# A helical minibinder against ADP-ribosylation/crystallin J1

The binder covers a mixed surface on ADP-ribosylation/crystallin J1 from Clostridia. On one side, a target helix displays tryptophan and tyrosine rings. Beside it, loops, strands and another helix supply charged, polar and further nonpolar side chains. The starting binder meets this surface mainly with its first and third helices.

Target sequence: MILYRPVGSKELELIKKSNYRRFPPRLAEQPIFYPVLNEQYATEIASSWNVKYNEDHRGYVTKFEVDDQYCGQFEVHQVGGPHHKELWVPAEKLDEFNEHIIGEIHIISEFSDR

Starting binder: QSEFSEYIVDAARDLKARALKEEVKNAKQLRSLMLKFMKQKNYSKKTQKELSKLIAEVAEDWEEEQKAKANQ

In silico complex, binder last:
């Protein structure tokens, strides 16, 4: 299953430190990890919300593959229009989720308002 | 708090996801629920101010997408 995630610069640095293999753990206040199913949706978040509200005004789109059978346990949620689809991965399952990533996490787009 | 400012977009997405478990009909309802859930968390006043701005934008964007879908 091909998935996407909009990230800021700090999360991107942690991904790089994992040799592009893992997303970092969620903060204590963050109960869910939200990969998205559509590149366009990830692009909208990264180019608008991340650019406007992240401290350094930068956003990135990541792309990665996860084992299909493993991903089948997570529900797909539509949180807007037809392309606004995401998985809701419980934070406590993120370490396991990372182990089912096939290959590397790729940075496919960069955005800034500078 | 500078570390949390990097995650403010994720925080708004968490609040939106939580709010959309309820029956939500418009931006006003979505924003109100997201603000309610934000206030139940232990955010600093500075973080609440920034997150509230994003919450309003998220709720308006959601309603615009709902209206565009309805016009199809």
């Amino acid at each position: 299953m091909i998935l996407y995630r909009p990230v800021g610069s700090k999360e991107l640095e942690l991904i790089k430190k994992s040799n592009y293999r893992r997303f970092p753990p969620r903060l204590a206040e963050q109960p869910i990890f939200y990969p998205v199913l559509n590149e366009q949706y990830a692009t909208e978040i990264a180019s608008s919300w991340n650019v406007k509200y992240n401290e350094d005004h930068r956003g990135y789109v990541t792309k990665f593959e996860v084992d299909d059978q493993y991903c089948g346990q997570f529900e797909v949620h539509q949180v807007g229009g037809p392309h606004h689809k995401e998985l809701w991965v419980p934070a406590e399952k993120l370490d396991e989720f990372n182990e089912h990533i096939i290959g590397e996490i790729h940075i496919i787009s960069e955005f800034s308002d500078r | 708090q500078s570390e949390f400012s990097e995650y403010i977009v994720d925080a708004a997405r968490d609040l939106k996801a939580r709010a959309l478990k309820e029956e939500v009909k418009n931006a006003k309802q979505l924003r109100s629920l997201m603000l309610k859930f934000m206030k139940q968390k232990n955010y600093s006043k500075k973080t609440q101010k920034e997150l509230s701005k994003l919450i309003a934008e998220v709720a308006e964007d959601w309603e615009e997408e709902q209206k565009a879908k309805a016009n199809q």

All structures and binding effects here are computed predictions, not experimental measurements. Each step makes a mutation in the baseline, meaning the best design so far.

## 1. L54W

Leu54, in the binder's third helix, rests against target Trp49 and Tyr53. With L54W on the binder, predicted binding falls far below the baseline. The variant cannot be placed reliably on the target. One possibility is that the large indole fits poorly beside the two target rings.

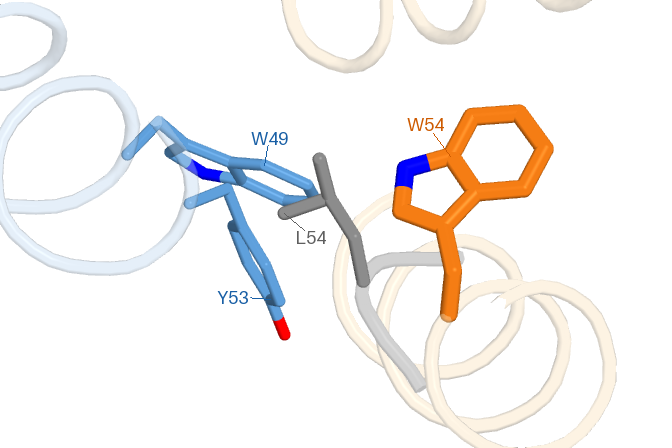
L54W beside target Trp49 and Tyr53, with the old side chain gray, the new one orange and target residues blue. Here and below, any dashes link polar atoms that lie close in one sampled model; some don't hold up in repeat predictions, and the text doesn't count them.

## 2. L54F

L54F puts a smaller ring in place of the same leucine, next to target Trp49 and Tyr53. This form is predicted to perform worse than the baseline. Again no dependable pose emerges, which suggests that hydrophobicity alone is insufficient here and shape matters.

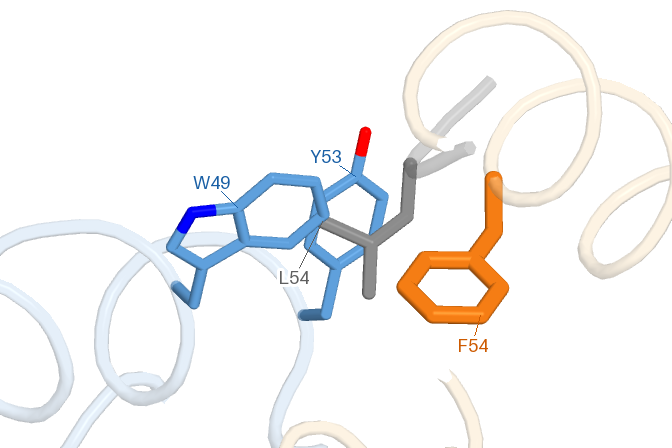
L54F with target Trp49 and Tyr53.

## 3. R13T

Arg13, in the binder's first helix, forms a salt bridge with target Glu86, hydrogen-bonds to the Tyr34 backbone and lies against Tyr34 and Ile45, close to the like-charged Arg5. The binder bearing R13T is expected to engage the target less tightly than the baseline does. The pose shifts, and Thr13 instead touches and hydrogen-bonds to target Trp49. Threonine probably lacks the reach and charge to replace arginine's interactions.

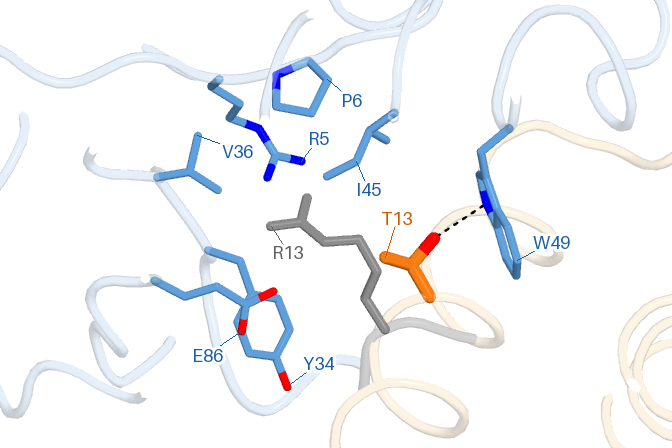
R13T among target residues including Tyr34, Ile45, Trp49 and Glu86.

## 4. R13F

R13F offers an aromatic ring where the binder's arginine contacts target Tyr34, Ile45 and Glu86. Predicted binding drops sharply from the baseline. There is no trustworthy pose to inspect, but a phenyl ring can supply neither the salt bridge nor the hydrogen bond, a likely cost.

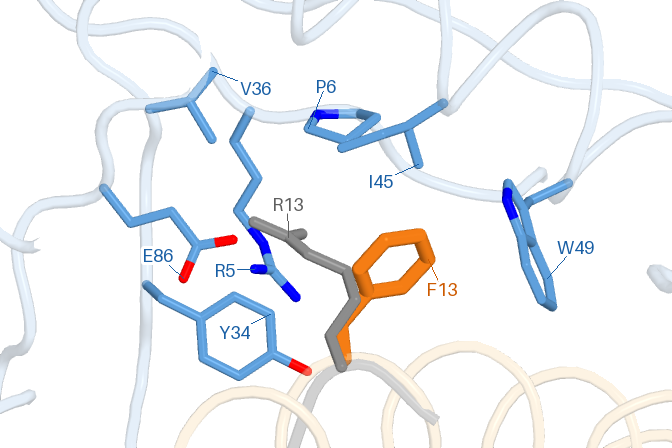
R13F near target Tyr34, Ile45 and Glu86.

## 5. R13M

R13M keeps a long, flexible side chain beside target Tyr34 and Ile45 but removes the charge facing Glu86. In the model, this form performs far worse than the baseline. Its placement is uncertain. Together, these substitutions suggest that the binder needs arginine's charged, hydrogen-bonding tip, and Arg13 stays.

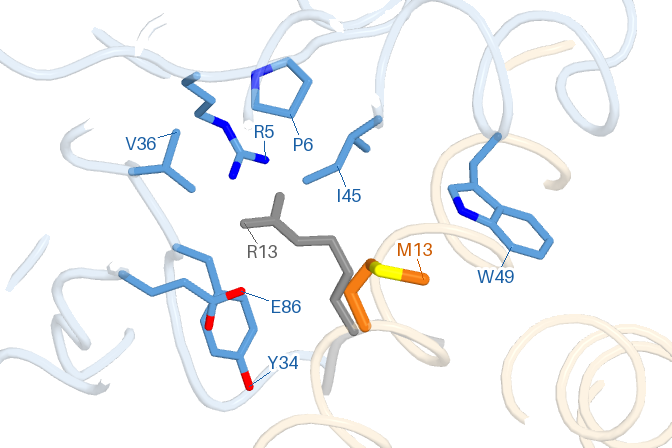
R13M near target Tyr34, Ile45 and Glu86.

## 6. Q66N

Gln66, in the binder's third helix, only grazes target Gly80. The binder bearing Q66N is predicted to hold the target less tightly than the baseline does. The shorter Asn66 makes no lasting contact, and binder Asp61 loses its hydrogen bond to target Trp49. The effect may be indirect, since the local contacts do not explain it.

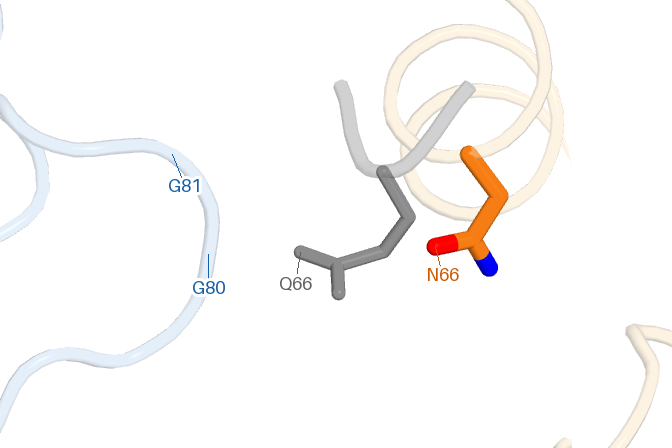
Q66N with target Gly80 and Gly81.

## 7. L54I

L54I replaces the leucine against target Trp49 and Tyr53 with its isomer. Computed binding goes down relative to the baseline. In a shifted pose, Ile54 keeps target Tyr53 but loses Trp49, and binder Arg13 loses its hydrogen bond to the target Tyr34 backbone. Branching closer to the main chain apparently changes the fit even at equal size.

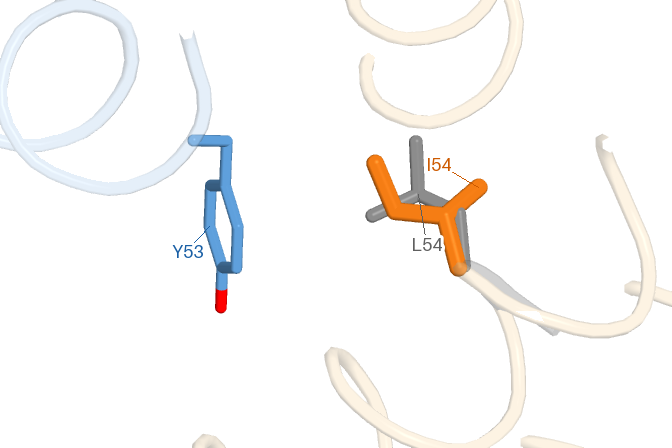
L54I beside target Tyr53, with the old binder overlaid on the new pose.

## 8. K53W

Lys53, in the binder's third helix, leans on target Tyr53. The K53W form is predicted to perform on a par with the baseline and is not kept. Trp53 on the binder touches the same tyrosine, so the ring seems to add little to what lysine's hydrocarbon stem provides.

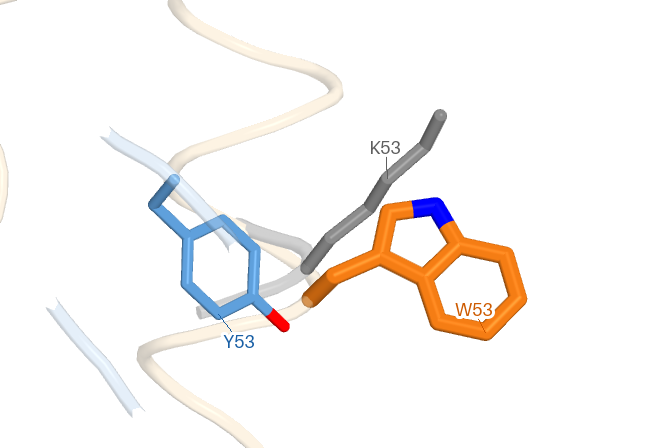
K53W with target Tyr53.

## 9. I8Y

Binder Ile8 meets target Tyr53 from the first helix. The binder bearing I8Y is expected to engage about as tightly as the baseline, which stays unchanged. Tyr8 only brushes the target tyrosine, suggesting that close packing from this position contributes little.

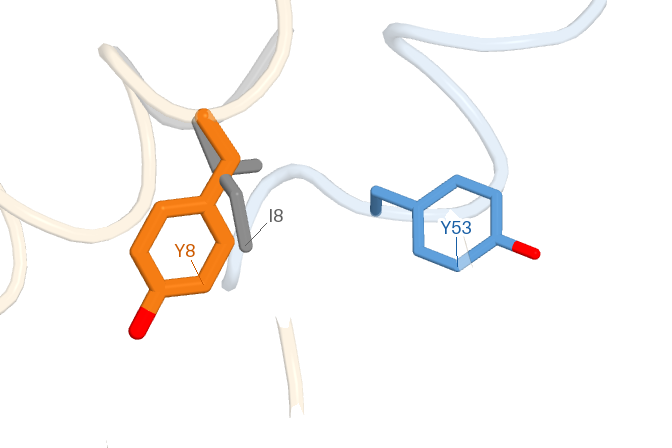
I8Y with target Tyr53.

## 10. L20K

Leu20, farther along the binder's first helix, sits against target Val79. With L20K, predicted binding falls steeply from the baseline. The model finds no convincing arrangement for the complex. A plausible reason is the cost of drawing a charge out of water into a nonpolar contact.

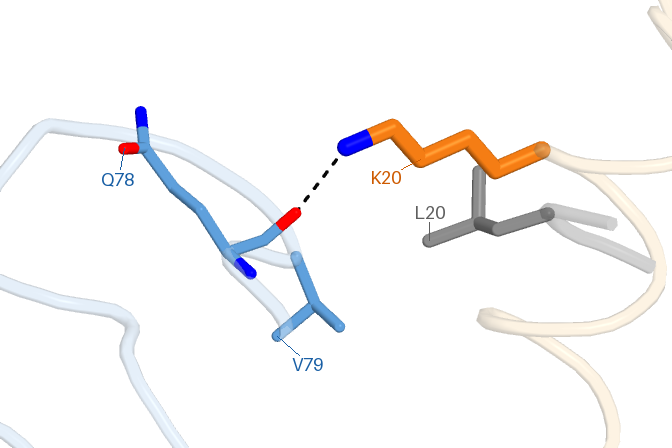
L20K beside target Gln78 and Val79.

## 11. L54K

L54K introduces a charge where the binder's leucine meets target Trp49 and Tyr53. This form is computed to perform far worse than the baseline, and its pose is unresolved. Leucine outranks aromatic, differently branched and charged replacements, so both its shape and its nonpolar character probably matter.

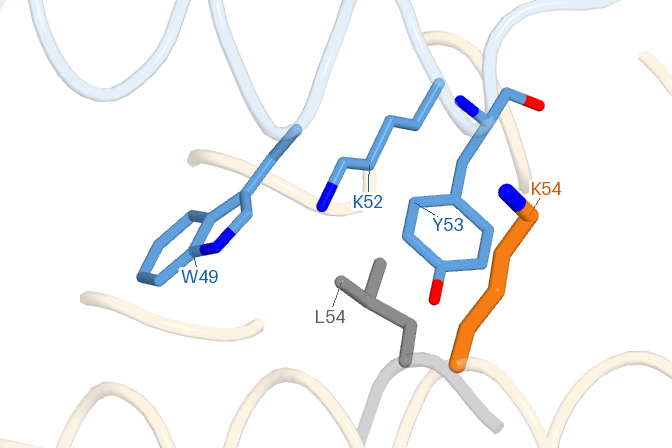
L54K laid onto the earlier design's pose, near target Trp49, Lys52 and Tyr53.

## 12. A17Y

Ala17, in the binder's first helix, tucks against target Tyr34 and Trp88. The binder bearing A17Y is predicted to engage far less tightly than the baseline does. No reliable pose results. A space that suits a methyl group may have no room for a phenol ring.

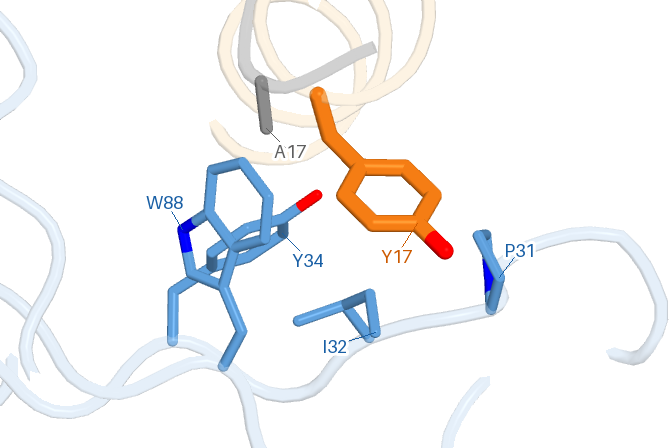
A17Y among target Pro31, Ile32, Tyr34 and Trp88.

## 13. S2N

Ser2, in the binder's N-terminal loop, hydrogen-bonds through its backbone to target Lys10. With S2N, predicted binding is flat, and the starting design remains the baseline. Asn2 finds no steady partner, while binder Ser5 gains a contact with target Glu55. These small changes may offset each other.

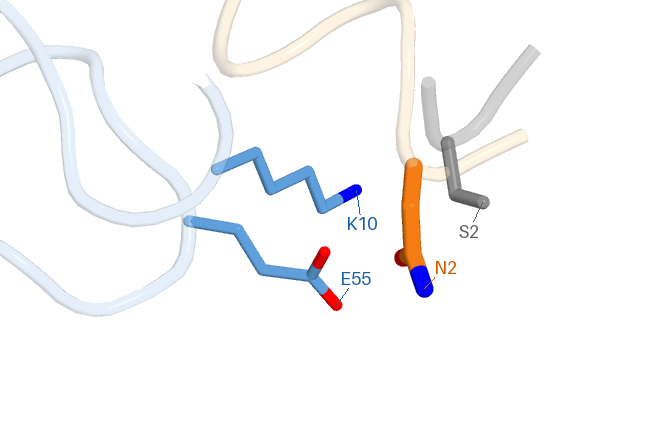
S2N with target Lys10 and Glu55.

## 14. S2Q

S2Q puts a longer amide at the position whose backbone bonds to target Lys10. This form is predicted to perform far better than the baseline and replaces it. Gln2 hydrogen-bonds to target Glu11, Arg26 and Gln30. An amide both donates and accepts hydrogen bonds, and glutamine's extra methylene probably reaches partners that asparagine cannot.

The pose also shifts, so the gain may not be purely local. Binder Tyr7 picks up a hydrogen bond to target Glu29, while binder Asp10 loses its salt bridges to target Arg5 and Arg26.

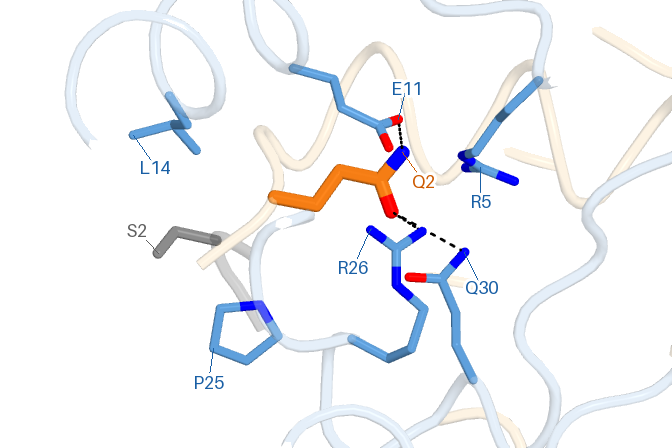
S2Q near target Glu11, Arg26 and Gln30, with the old binder overlaid on the new pose.

## 15. D14H

In the S2Q baseline, Asp14 on the binder's first helix makes only glancing contact with target Tyr34. The binder bearing D14H is expected to engage more tightly, and the mutation is carried forward. His14 lies against target Tyr34 and hydrogen-bonds to Glu86. Binder Arg13 also regains its salt bridge with target Glu86 and bonds to Tyr41. A polar ring plausibly suits this aromatic and acidic neighborhood better than a carboxylate does.

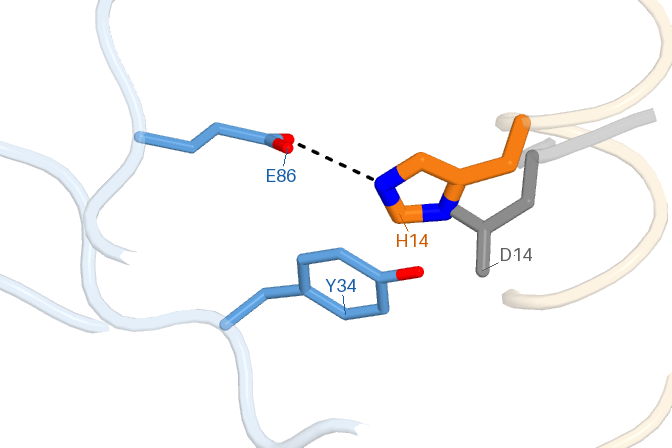
D14H with target Tyr34 and Glu86.

## 16. D10E

Asp10, in the binder's first helix, now scarcely reaches target Tyr34. With D10E, predicted binding rises, making S2Q/D10E/D14H the baseline. Glu10 rests on target Tyr34 and forms salt bridges with Arg5 and Arg26. The added length appears to recover partners that aspartate lost when the pose moved.

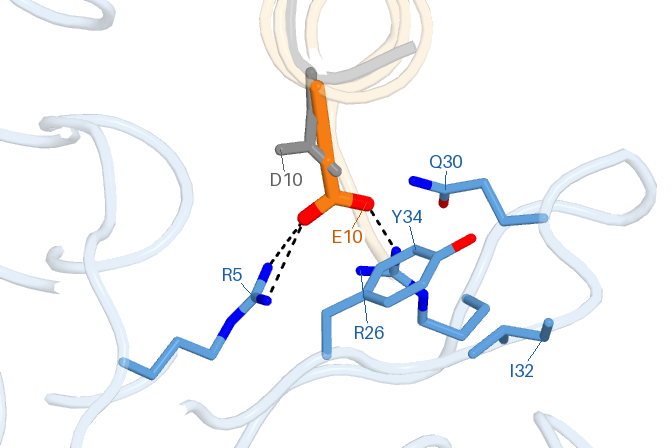
D10E among target residues including Arg5, Arg26 and Tyr34.

## 17. E3L

Glu3, in the binder's N-terminal loop, touches target Lys10 and forms a salt bridge with it. The E3L form is modelled as performing on a par with the baseline and is not adopted. Leu3 contacts target Lys10, Glu11, Leu14 and Pro24, but the salt bridge goes, as do binder Gln2's hydrogen bonds to target Glu11 and Pro25. New packing seems to balance the lost polar contacts.

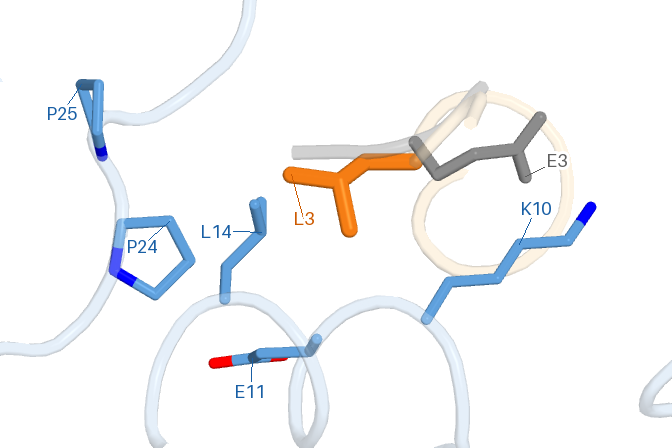
E3L near target Lys10, Glu11, Leu14, Pro24 and Pro25.

## 18. E10Q

E10Q neutralizes the binder glutamate that pairs with target Arg5 and Arg26 and touches Tyr34. This binder is predicted to engage about as tightly as the baseline, so Glu10 stays. Gln10 hydrogen-bonds to target Arg5, while binder Gln2 gains hydrogen bonds to target Arg26 and Gln30. Reach and hydrogen bonding may matter more than charge here, or Gln2 may be compensating.

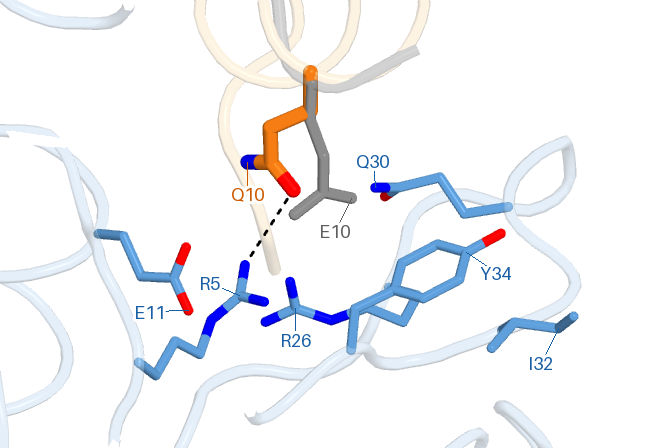
E10Q among target residues including Arg5, Arg26, Gln30 and Tyr34.

## The best design and what the target wants

The best design in the series carries S2Q/D10E/D14H. It is predicted to bind far better than the start, and its interface is modelled with confidence.

Final binder: QQEFSEYIVEAARHLKARALKEEVKNAKQLRSLMLKFMKQKNYSKKTQKELSKLIAEVAEDWEEEQKAKANQ

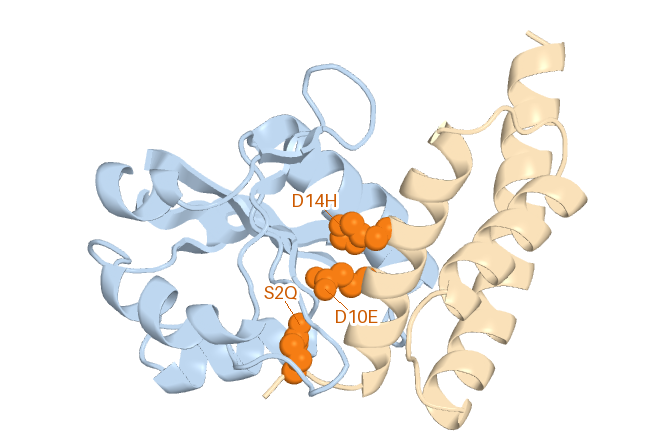
The final complex, with the target pale blue, the binder pale orange and the S2Q/D10E/D14H side chains as orange spheres.

On the target's polar side, the predictions favor side chains long enough to reach their partners. These are glutamine at binder position 2, near target Glu11 and Gln30, and glutamate or glutamine at position 10, facing target Arg5. In the middle, they favor binder Arg13 and His14, which share target Glu86 while lying against neighboring nonpolar and aromatic side chains. At the target helix bearing Trp49 and Tyr53, binder Val9, Leu54 and Val58 supply nonpolar packing, although only the leucine is tested. Binder positions 3, 8 and 53 tolerate the single substitution tried at each.

The predictions argue against replacing binder Arg13 or Leu54, placing a bulky ring at position 17 or lysine at position 20, and shortening Gln66. These cautions come from the starting pose and may not all transfer to the final one, where binder Ala17, Leu20 and Gln66 are not among the interface contacts.